The target is a GIY-YIG domain-containing protein from Chlorobium phaeobacteroides.

Target sequence: METSESTGPCSLYILYSEEADRYNAGISRDPYRRLVFHNSMERGFTSRYRPWKLLYVKEYPSRIEAQRAEKKVKSWKSRKMTEKVIKGELSV

Starting minibinder sequence: MSPALAARIRAELERLLPLLKAAAARDDSRRFAIYATEMAEIFRKYGGGEGEFRDIAREFNRVSMRFARQQ

In silico complex, binder last:
């Protein structure tokens, strides 16, 4: 999918699937188009648990900063920590 | 499903589909995602692919796949 263009802002996003009761974090320069992509795919893990909802978006000045935030969120491997980010109770 | 409920659901999908298409025409991914999410939730709750709203679900999927593949 869309990967590195080194220029311009990039966002951390967090998706939620009611069917799976799961969160999925990622980064994208266009998180809204990325959401449509995940909800439109006929194949892959995420297509099985459509629809996904976009619960969190935070824009960073660069891809590097967004990657750092994504790595931090994923490193916790914690549903509760992810939910705190979504609620604004924990900054990334 | 009652005929009255089915009519209400169809009316809502028919209201949303032009909005979805208009957002696609403007390359407005934020608005597109909003309308697409609303339609997807309706299809999840009331059946889409093989149900009463199969015609609209097929068009929704076609528009969404095309939009997702741009750029």
């Amino acid at each position: 999918m869309e990967t590195s263009e080194s220029t311009g802002p990039c966002s951390l996003y967090i998706l939620y699937s009611e069917e799976a009761d799961r969160y999925n974090a990622g980064i994208s320069r266009d998180p809204y188009r990325r959401l449509v992509f995940h909800n439109s795919m006929e194949r892959g893990f995420t297509s099985r648990y459509r629809p996904w909802k976009l619960l969190y978006v935070k824009e960073y000045p660069s891809r590097i900063e967004a990657q750092r935030a994504e790595k931090k969120v994923k490193s916790w491997k914690s549903r509760k920590m992810t939910e705190k980010v979504i609620k604004g109770e924990l900054s990334v | 499903m009652s005929p009255a409920l089915a009519a209400r659901i169809r009316a809502e999908l028919e209201r949303l589909l032009p909005l979805l298409k208009a957002a696609a025409a403007r390359d407005d991914s934020r608005r597109f995602a909003i309308y697409a999410t609303e339609m997807a939730e309706i299809f999840r709750k009331y059946g889409g692919g093989e149900g009463e709203f199969r015609d609209i679900a097929r068009e929704f999927n076609r528009v969404s796949m095309r939009f997702a593949r741009q750029q």

All structures and effects described here are computed, and none has been confirmed by experiment.

The first mutant swaps binder Ser29 to Asp, Ser64 to Asn and Ala68 to Gln. Ser29 hydrogen-bonds to target Asp30 and lies against target Tyr32 and Arg33, while Ser64 grazes target Val36 and Ala68 meets target Phe37. The predicted outcome for target engagement is a large loss. No reliable complex emerges, though repulsion between Asp29 and the target's Asp30 may contribute.

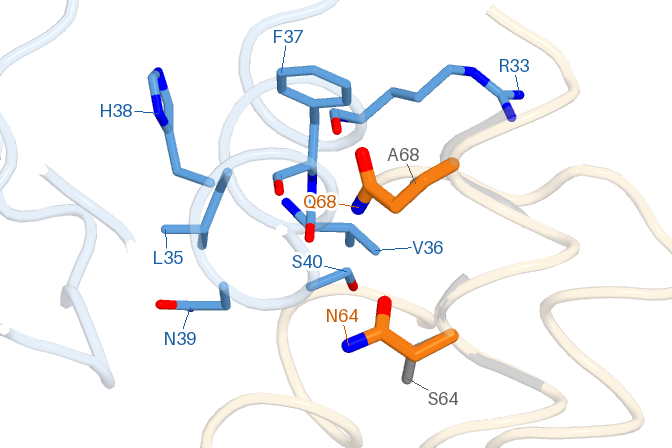
Ala68 to Gln and Ser64 to Asn, overlaid on the earlier pose near target Val36, Phe37 and Ser40, with old side chains gray, new ones orange and target residues blue. Each close-up shows one of several predicted models, with close polar atoms joined by dashes; only those that persist from model to model count as bonds in the text.

The next swaps are Ala36 to Phe, Thr37 to Ile and Ala40 to Leu, on the binder's second helix. Ala36 has no stable partner, and the others only brush target Leu35 and Pro51, respectively. With these swaps, the binder is expected to bind better. Phe36 covers target Val36 and Asn39, Ile37 meets target Leu35, and Leu40 reaches target Asn39. Larger nonpolar side chains probably fill empty space, and this mutant becomes the incumbent.

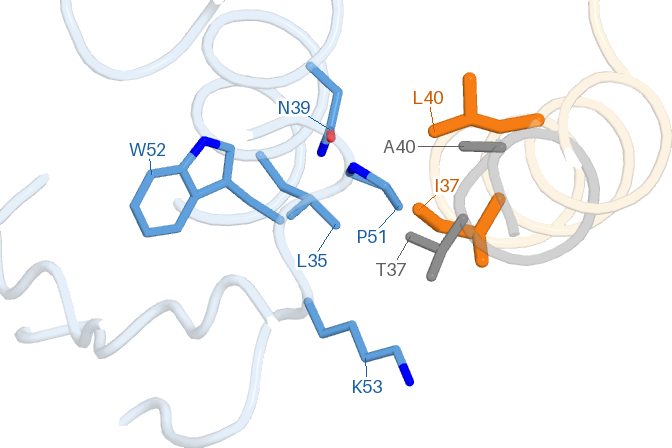
Thr37 to Ile and Ala40 to Leu near target Leu35, Asn39 and Pro51.

Ala4 to Glu, Asp27 to Asn and Met65 to Glu follow. Ala4 lies outside the interface, Asp27 forms a salt bridge with target Arg33, and Met65 touches target Ser40. Introduced together, they are predicted to be neutral for binding. Asn27 hydrogen-bonds to the same arginine and Glu65 meets target Met41, perhaps replacing what is lost. The incumbent stays.

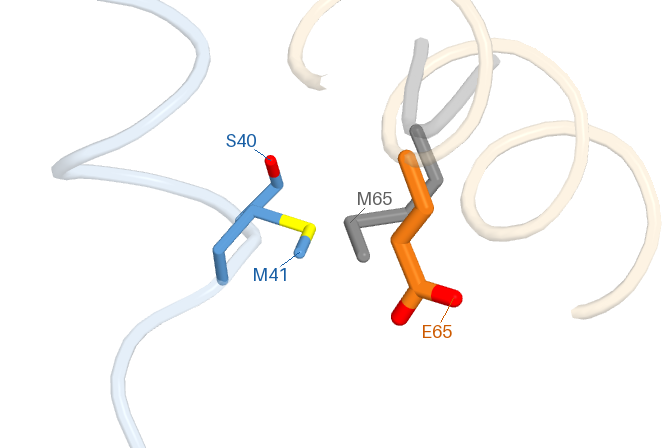
Met65 to Glu beside target Ser40 and Met41.

Another mutant combines Phe36 to Gln, Ser64 to Asn and Met65 to Glu. The outgoing residues contact target Val36 and Asn39, graze target Val36, and touch target Ser40, respectively. The computed outcome for engagement is an improvement. Gln36 keeps the contact with target Asn39 and hydrogen-bonds to target Ser40, which Asn64 also touches. Amides plausibly suit this polar helix end, although Glu65 sits near the like-charged target Glu42. All three swaps are carried forward.

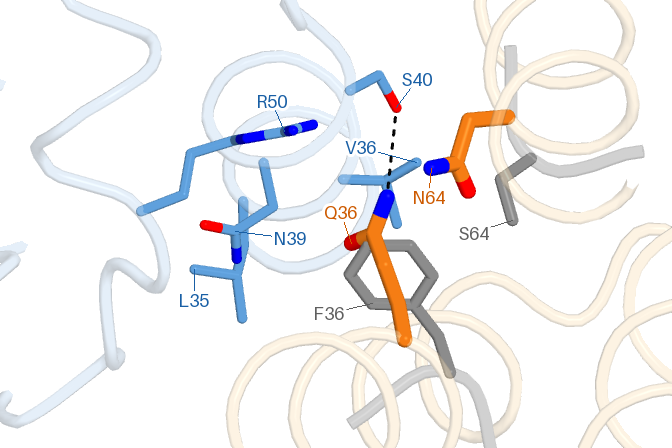
Phe36 to Gln and Ser64 to Asn near target Val36, Asn39 and Ser40.

Ile37 to Thr and Leu40 to Ala restore starting residues. Both outgoing side chains rest on target Pro51, and Leu40 also on target Asn39 and Arg50. If these swaps are made, the binder is predicted to bind far worse. Thr37 only skims the surface, Ala40 retains just the proline, and binder Glu41 loses its salt bridge with target Lys53. The pair appears to supply important nonpolar packing.

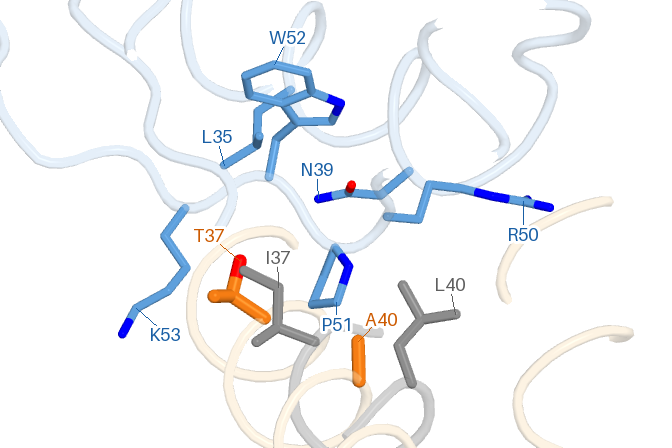
Ile37 to Thr and Leu40 to Ala around target Asn39, Arg50 and Pro51.

Next come Glu14 to Arg, Gln36 to Ile and Ile37 to Thr. Glu14 has no steady partner, Gln36 engages target Asn39 and Ser40, and Ile37 contacts target Pro51. In this binder, the combination is a major predicted setback. The model finds no dependable pose, possibly because a hydrogen bond and neighbouring packing are removed together.

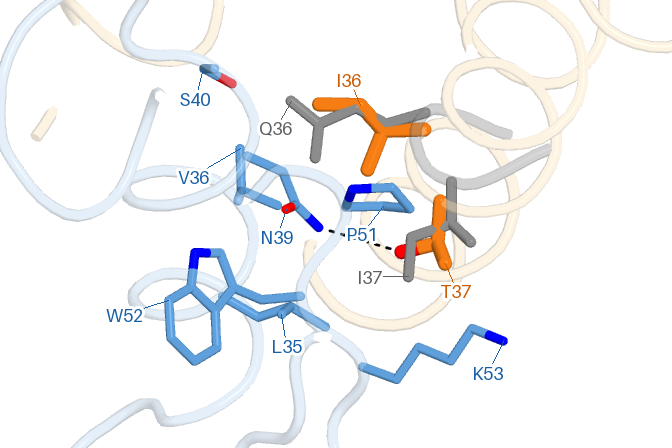
Ile37 to Thr and Gln36 to Ile near target Asn39, Ser40 and Pro51.

Ser29 to Ala and Ala68 to Leu alter a residue lying against target Tyr32 and Arg33 and one that grazes target Arg33 and Ser40. The modelled outcome for engagement is a gain. Ala29 keeps the serine's contacts, while Leu68 reaches target Val36 and Phe37, probably burying more of that hydrophobic patch. This mutant becomes the incumbent.

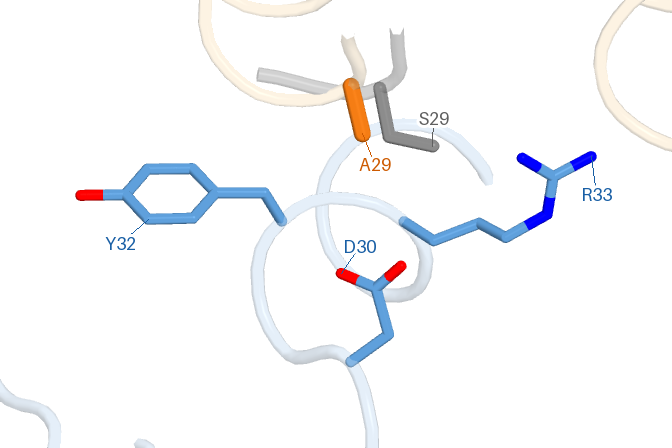
Ser29 to Ala beside target Asp30, Tyr32 and Arg33.

Leu40 to Lys and Arg44 to Ala replace the leucine against target Asn39, Arg50 and Pro51 and the arginine paired with target Glu19. With these swaps, binding is expected to be much weaker. Lys40 hydrogen-bonds to the backbone of target Asn39 but leaves target Arg50, and Ala44 touches target Arg48. Poorer packing, the missing salt bridge or both could be responsible.

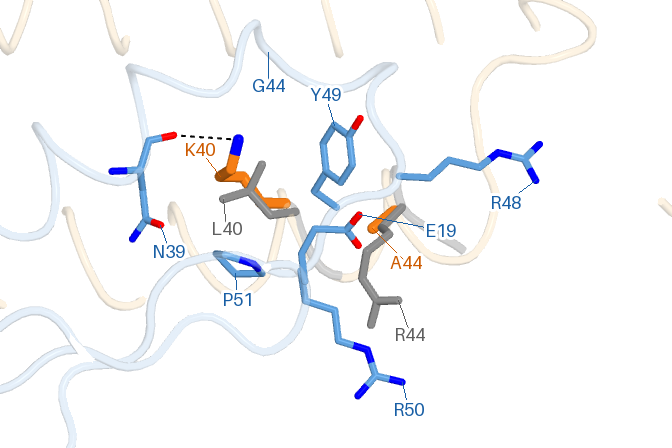
Leu40 to Lys and Arg44 to Ala near target Glu19, Asn39, Arg50 and Pro51.

The following mutant carries Ala29 to Gly, Arg30 to Lys and Glu65 to Arg. Ala29 and Arg30 both touch target Tyr32, and Glu65 lies near target Glu42. The set is computed to be a neutral change for binding. Gly29 makes only slight contact, Lys30 keeps the tyrosine, and Arg65 forms a salt bridge with the glutamate, which loses its hydrogen bond to binder Asn61. Gains and losses may cancel, and the incumbent stays.

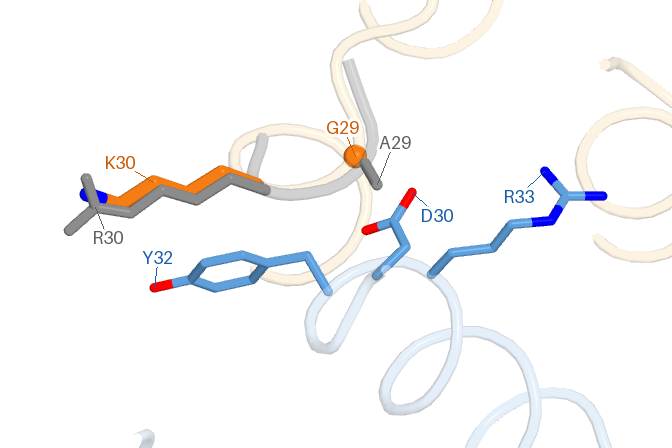
Ala29 to Gly and Arg30 to Lys beside target Tyr32 and Arg33.

Leu40 to Met and Leu68 to Arg exchange the leucines facing target Pro51 and target Val36 and Phe37, respectively. The predicted outcome for engagement is a steep decline. Met40 keeps the leucine's partners, but Arg68 trades target Val36 for Ser40. A charge probably suits that nonpolar patch poorly, although the methionine may also contribute.

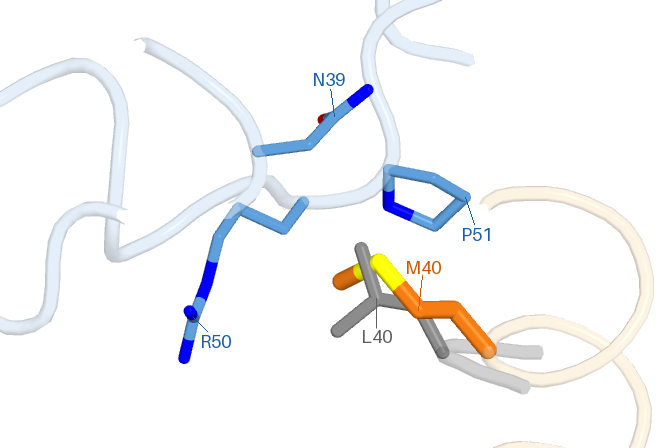
Leu40 to Met against target Asn39, Arg50 and Pro51.

Arg30 to Phe, Phe32 to Arg and Gln36 to Arg change residues that contact target Tyr32, target Val36, and target Val36, Asn39 and Ser40, respectively. If they are made, the binder is expected to bind far worse. No credible pose results, perhaps because two arginines now face the hydrophobic valine.

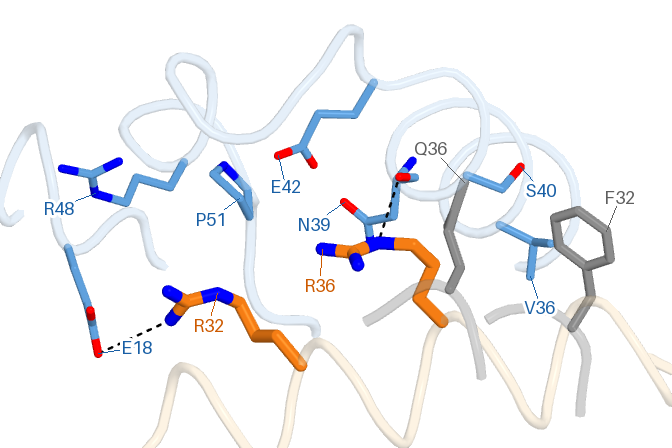
Gln36 to Arg and Phe32 to Arg, with target Val36, Asn39 and Ser40.

Asp27 to Asn and Ala29 to Ser affect the salt bridge with target Arg33 and the adjacent contact with target Tyr32 and Arg33. Together they are predicted to leave binding about the same. Asn27 barely reaches the arginine, and Ser29 matches the alanine's contacts. This suggests that the bridge is dispensable and that Leu68 supplied more of the earlier gain than Ala29. Neither swap is kept.

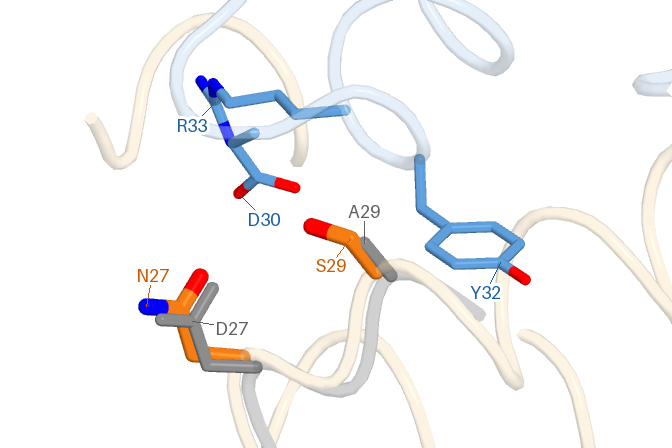
Ala29 to Ser and Asp27 to Asn near target Tyr32 and Arg33.

Ala29 to Tyr and Asn64 to Arg enlarge residues touching target Tyr32 and Arg33 and target Ser40, respectively. The computed outcome for engagement is a loss. Tyr29 hydrogen-bonds to target Arg33 and Arg64 pairs with target Glu42, but binder Asp27, Gln36 and Leu40 each give up an interaction. The added bulk may shift the binder from its seat.

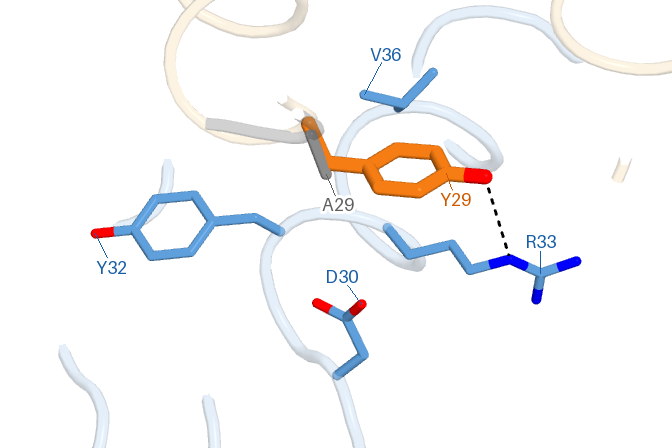
Ala29 to Tyr near target Tyr32, Arg33 and Val36.

Gln36 to Ala, Ile37 to Leu and Leu40 to Tyr replace the glutamine bonded to target Ser40 and the Val36 backbone, and the pair covering target Pro51. With these swaps, predicted binding is much poorer. Ala36 has no steady contact, Leu37 lacks the isoleucine's contact with target Lys53, and Tyr40 trades target Asn39 for Met41. Lost hydrogen bonds and altered shape are both plausible causes.

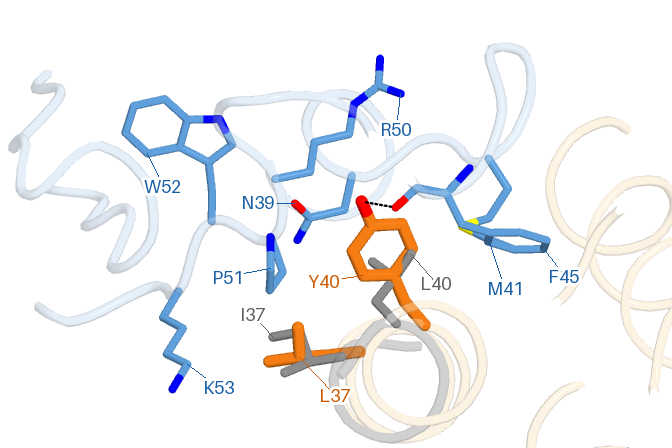
Leu40 to Tyr and Ile37 to Leu around target Met41, Arg50 and Pro51.

Leu40 to Met and Leu68 to Phe replace the leucines on target Pro51 and on target Val36 and Phe37. Introduced into the incumbent, they are a large modelled setback. Met40 again retains its partners, whereas Phe68 leaves target Val36 for Met41. Hydrophobicity alone seems insufficient, so leucine's shape probably matters at one or both sites.

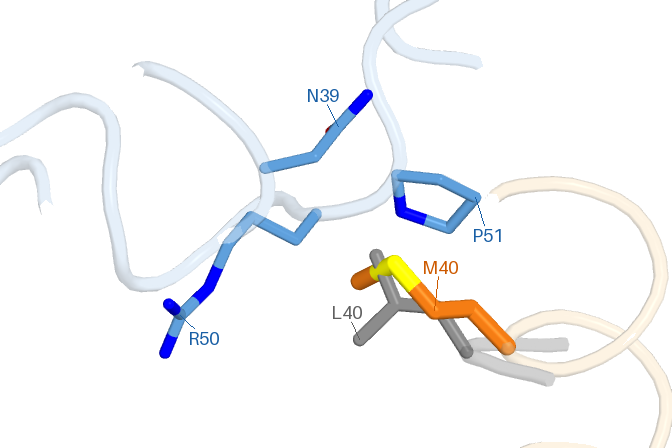
Leu40 to Met beside target Asn39, Arg50 and Pro51.

Ala29 to Asp and Gln36 to Met alter the contact with target Tyr32 and Arg33 and the hydrogen bonds to target Val36 and Ser40. The expected outcome for engagement is a large loss. Asp29 pairs with target Arg33 but sits close to target Asp30, and Met36 packs without hydrogen bonding. Either the repulsion or the lost bonds could explain this.

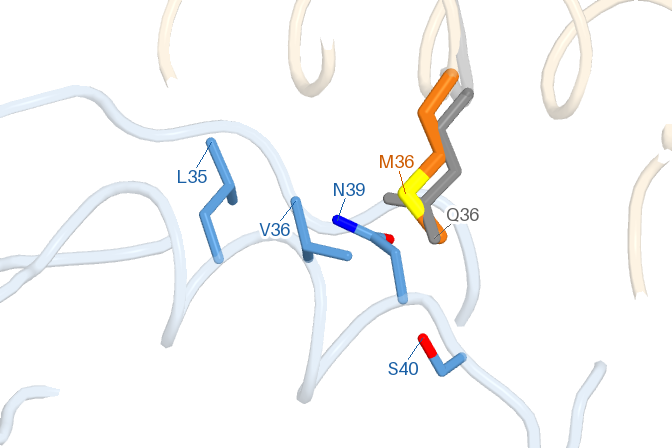
Gln36 to Met near target Val36, Asn39 and Ser40.

Leu40 to Ala, Arg58 to Glu and Leu68 to Ala change both interface leucines and an arginine with no stable target contact. If these are made, the binder is predicted to bind far worse. Ala40 holds only target Pro51, Ala68 merely grazes target Ser40, and Glu58 remains unengaged. Lost nonpolar packing is the likely cause.

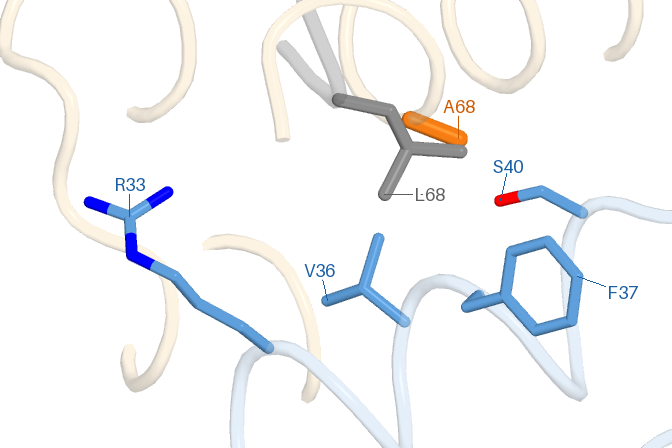
Leu68 to Ala near target Val36, Phe37 and Ser40.

Asp27 to Asn and Arg30 to Lys replace the partners of target Arg33 and Tyr32, respectively. In this binder, the pair is computed to be neutral for binding. Asn27 only brushes the arginine and Lys30 still lies against the tyrosine, suggesting that this edge tolerates conservative swaps. The incumbent stays.

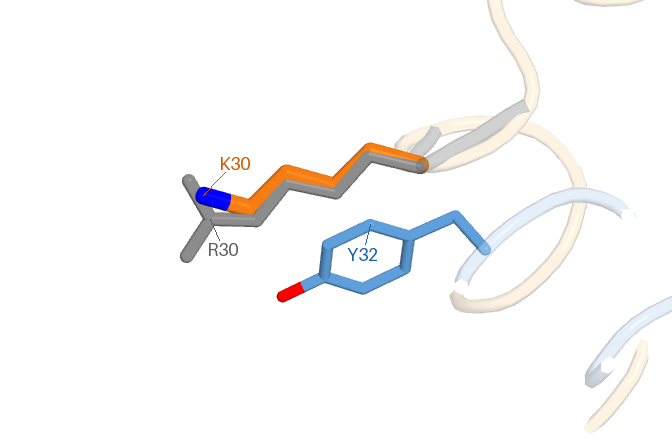
Arg30 to Lys against target Tyr32.

The best design is the incumbent carrying Ala29, Gln36, Ile37, Leu40, Asn64, Glu65 and Leu68. Its interface is modelled with confidence, and it is predicted to bind far better than the start.

Final sequence: MSPALAARIRAELERLLPLLKAAAARDDARRFAIYQIEMLEIFRKYGGGEGEFRDIAREFNRVNERFLRQQ

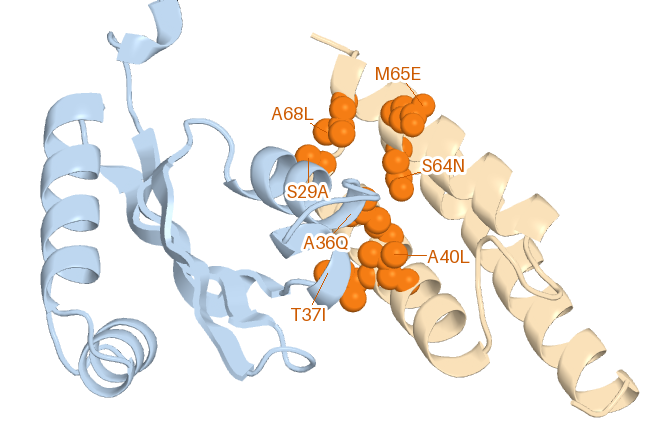
The final complex, with the target pale blue, the binder pale orange and side chains that differ from the start as orange spheres.

The predictions favor a binder that covers the target helix from Tyr32 to Ser40 and the nearby Pro51, although swaps were always combined and individual roles are inferred. They favor branched nonpolar side chains at binder positions 37 and 40, with Ile and Leu over target Pro51, and Leu at 68 against target Val36 and Phe37, where binder Phe32 and Phe67 also cover the valine. Gln at 36 supplies hydrogen bonds near target Ser40, with Asn64 alongside, and binder Glu41 and Arg44 pair with target Lys53 and Glu19. Binder position 29 appears to need a small, uncharged residue, while 27 and 30 accept conservative swaps and 65 accepts either charge. The predictions argue against an acid or a bulky ring at 29, giving up the amide at 36, and shrinking, charging or reshaping the leucines at 40 and 68.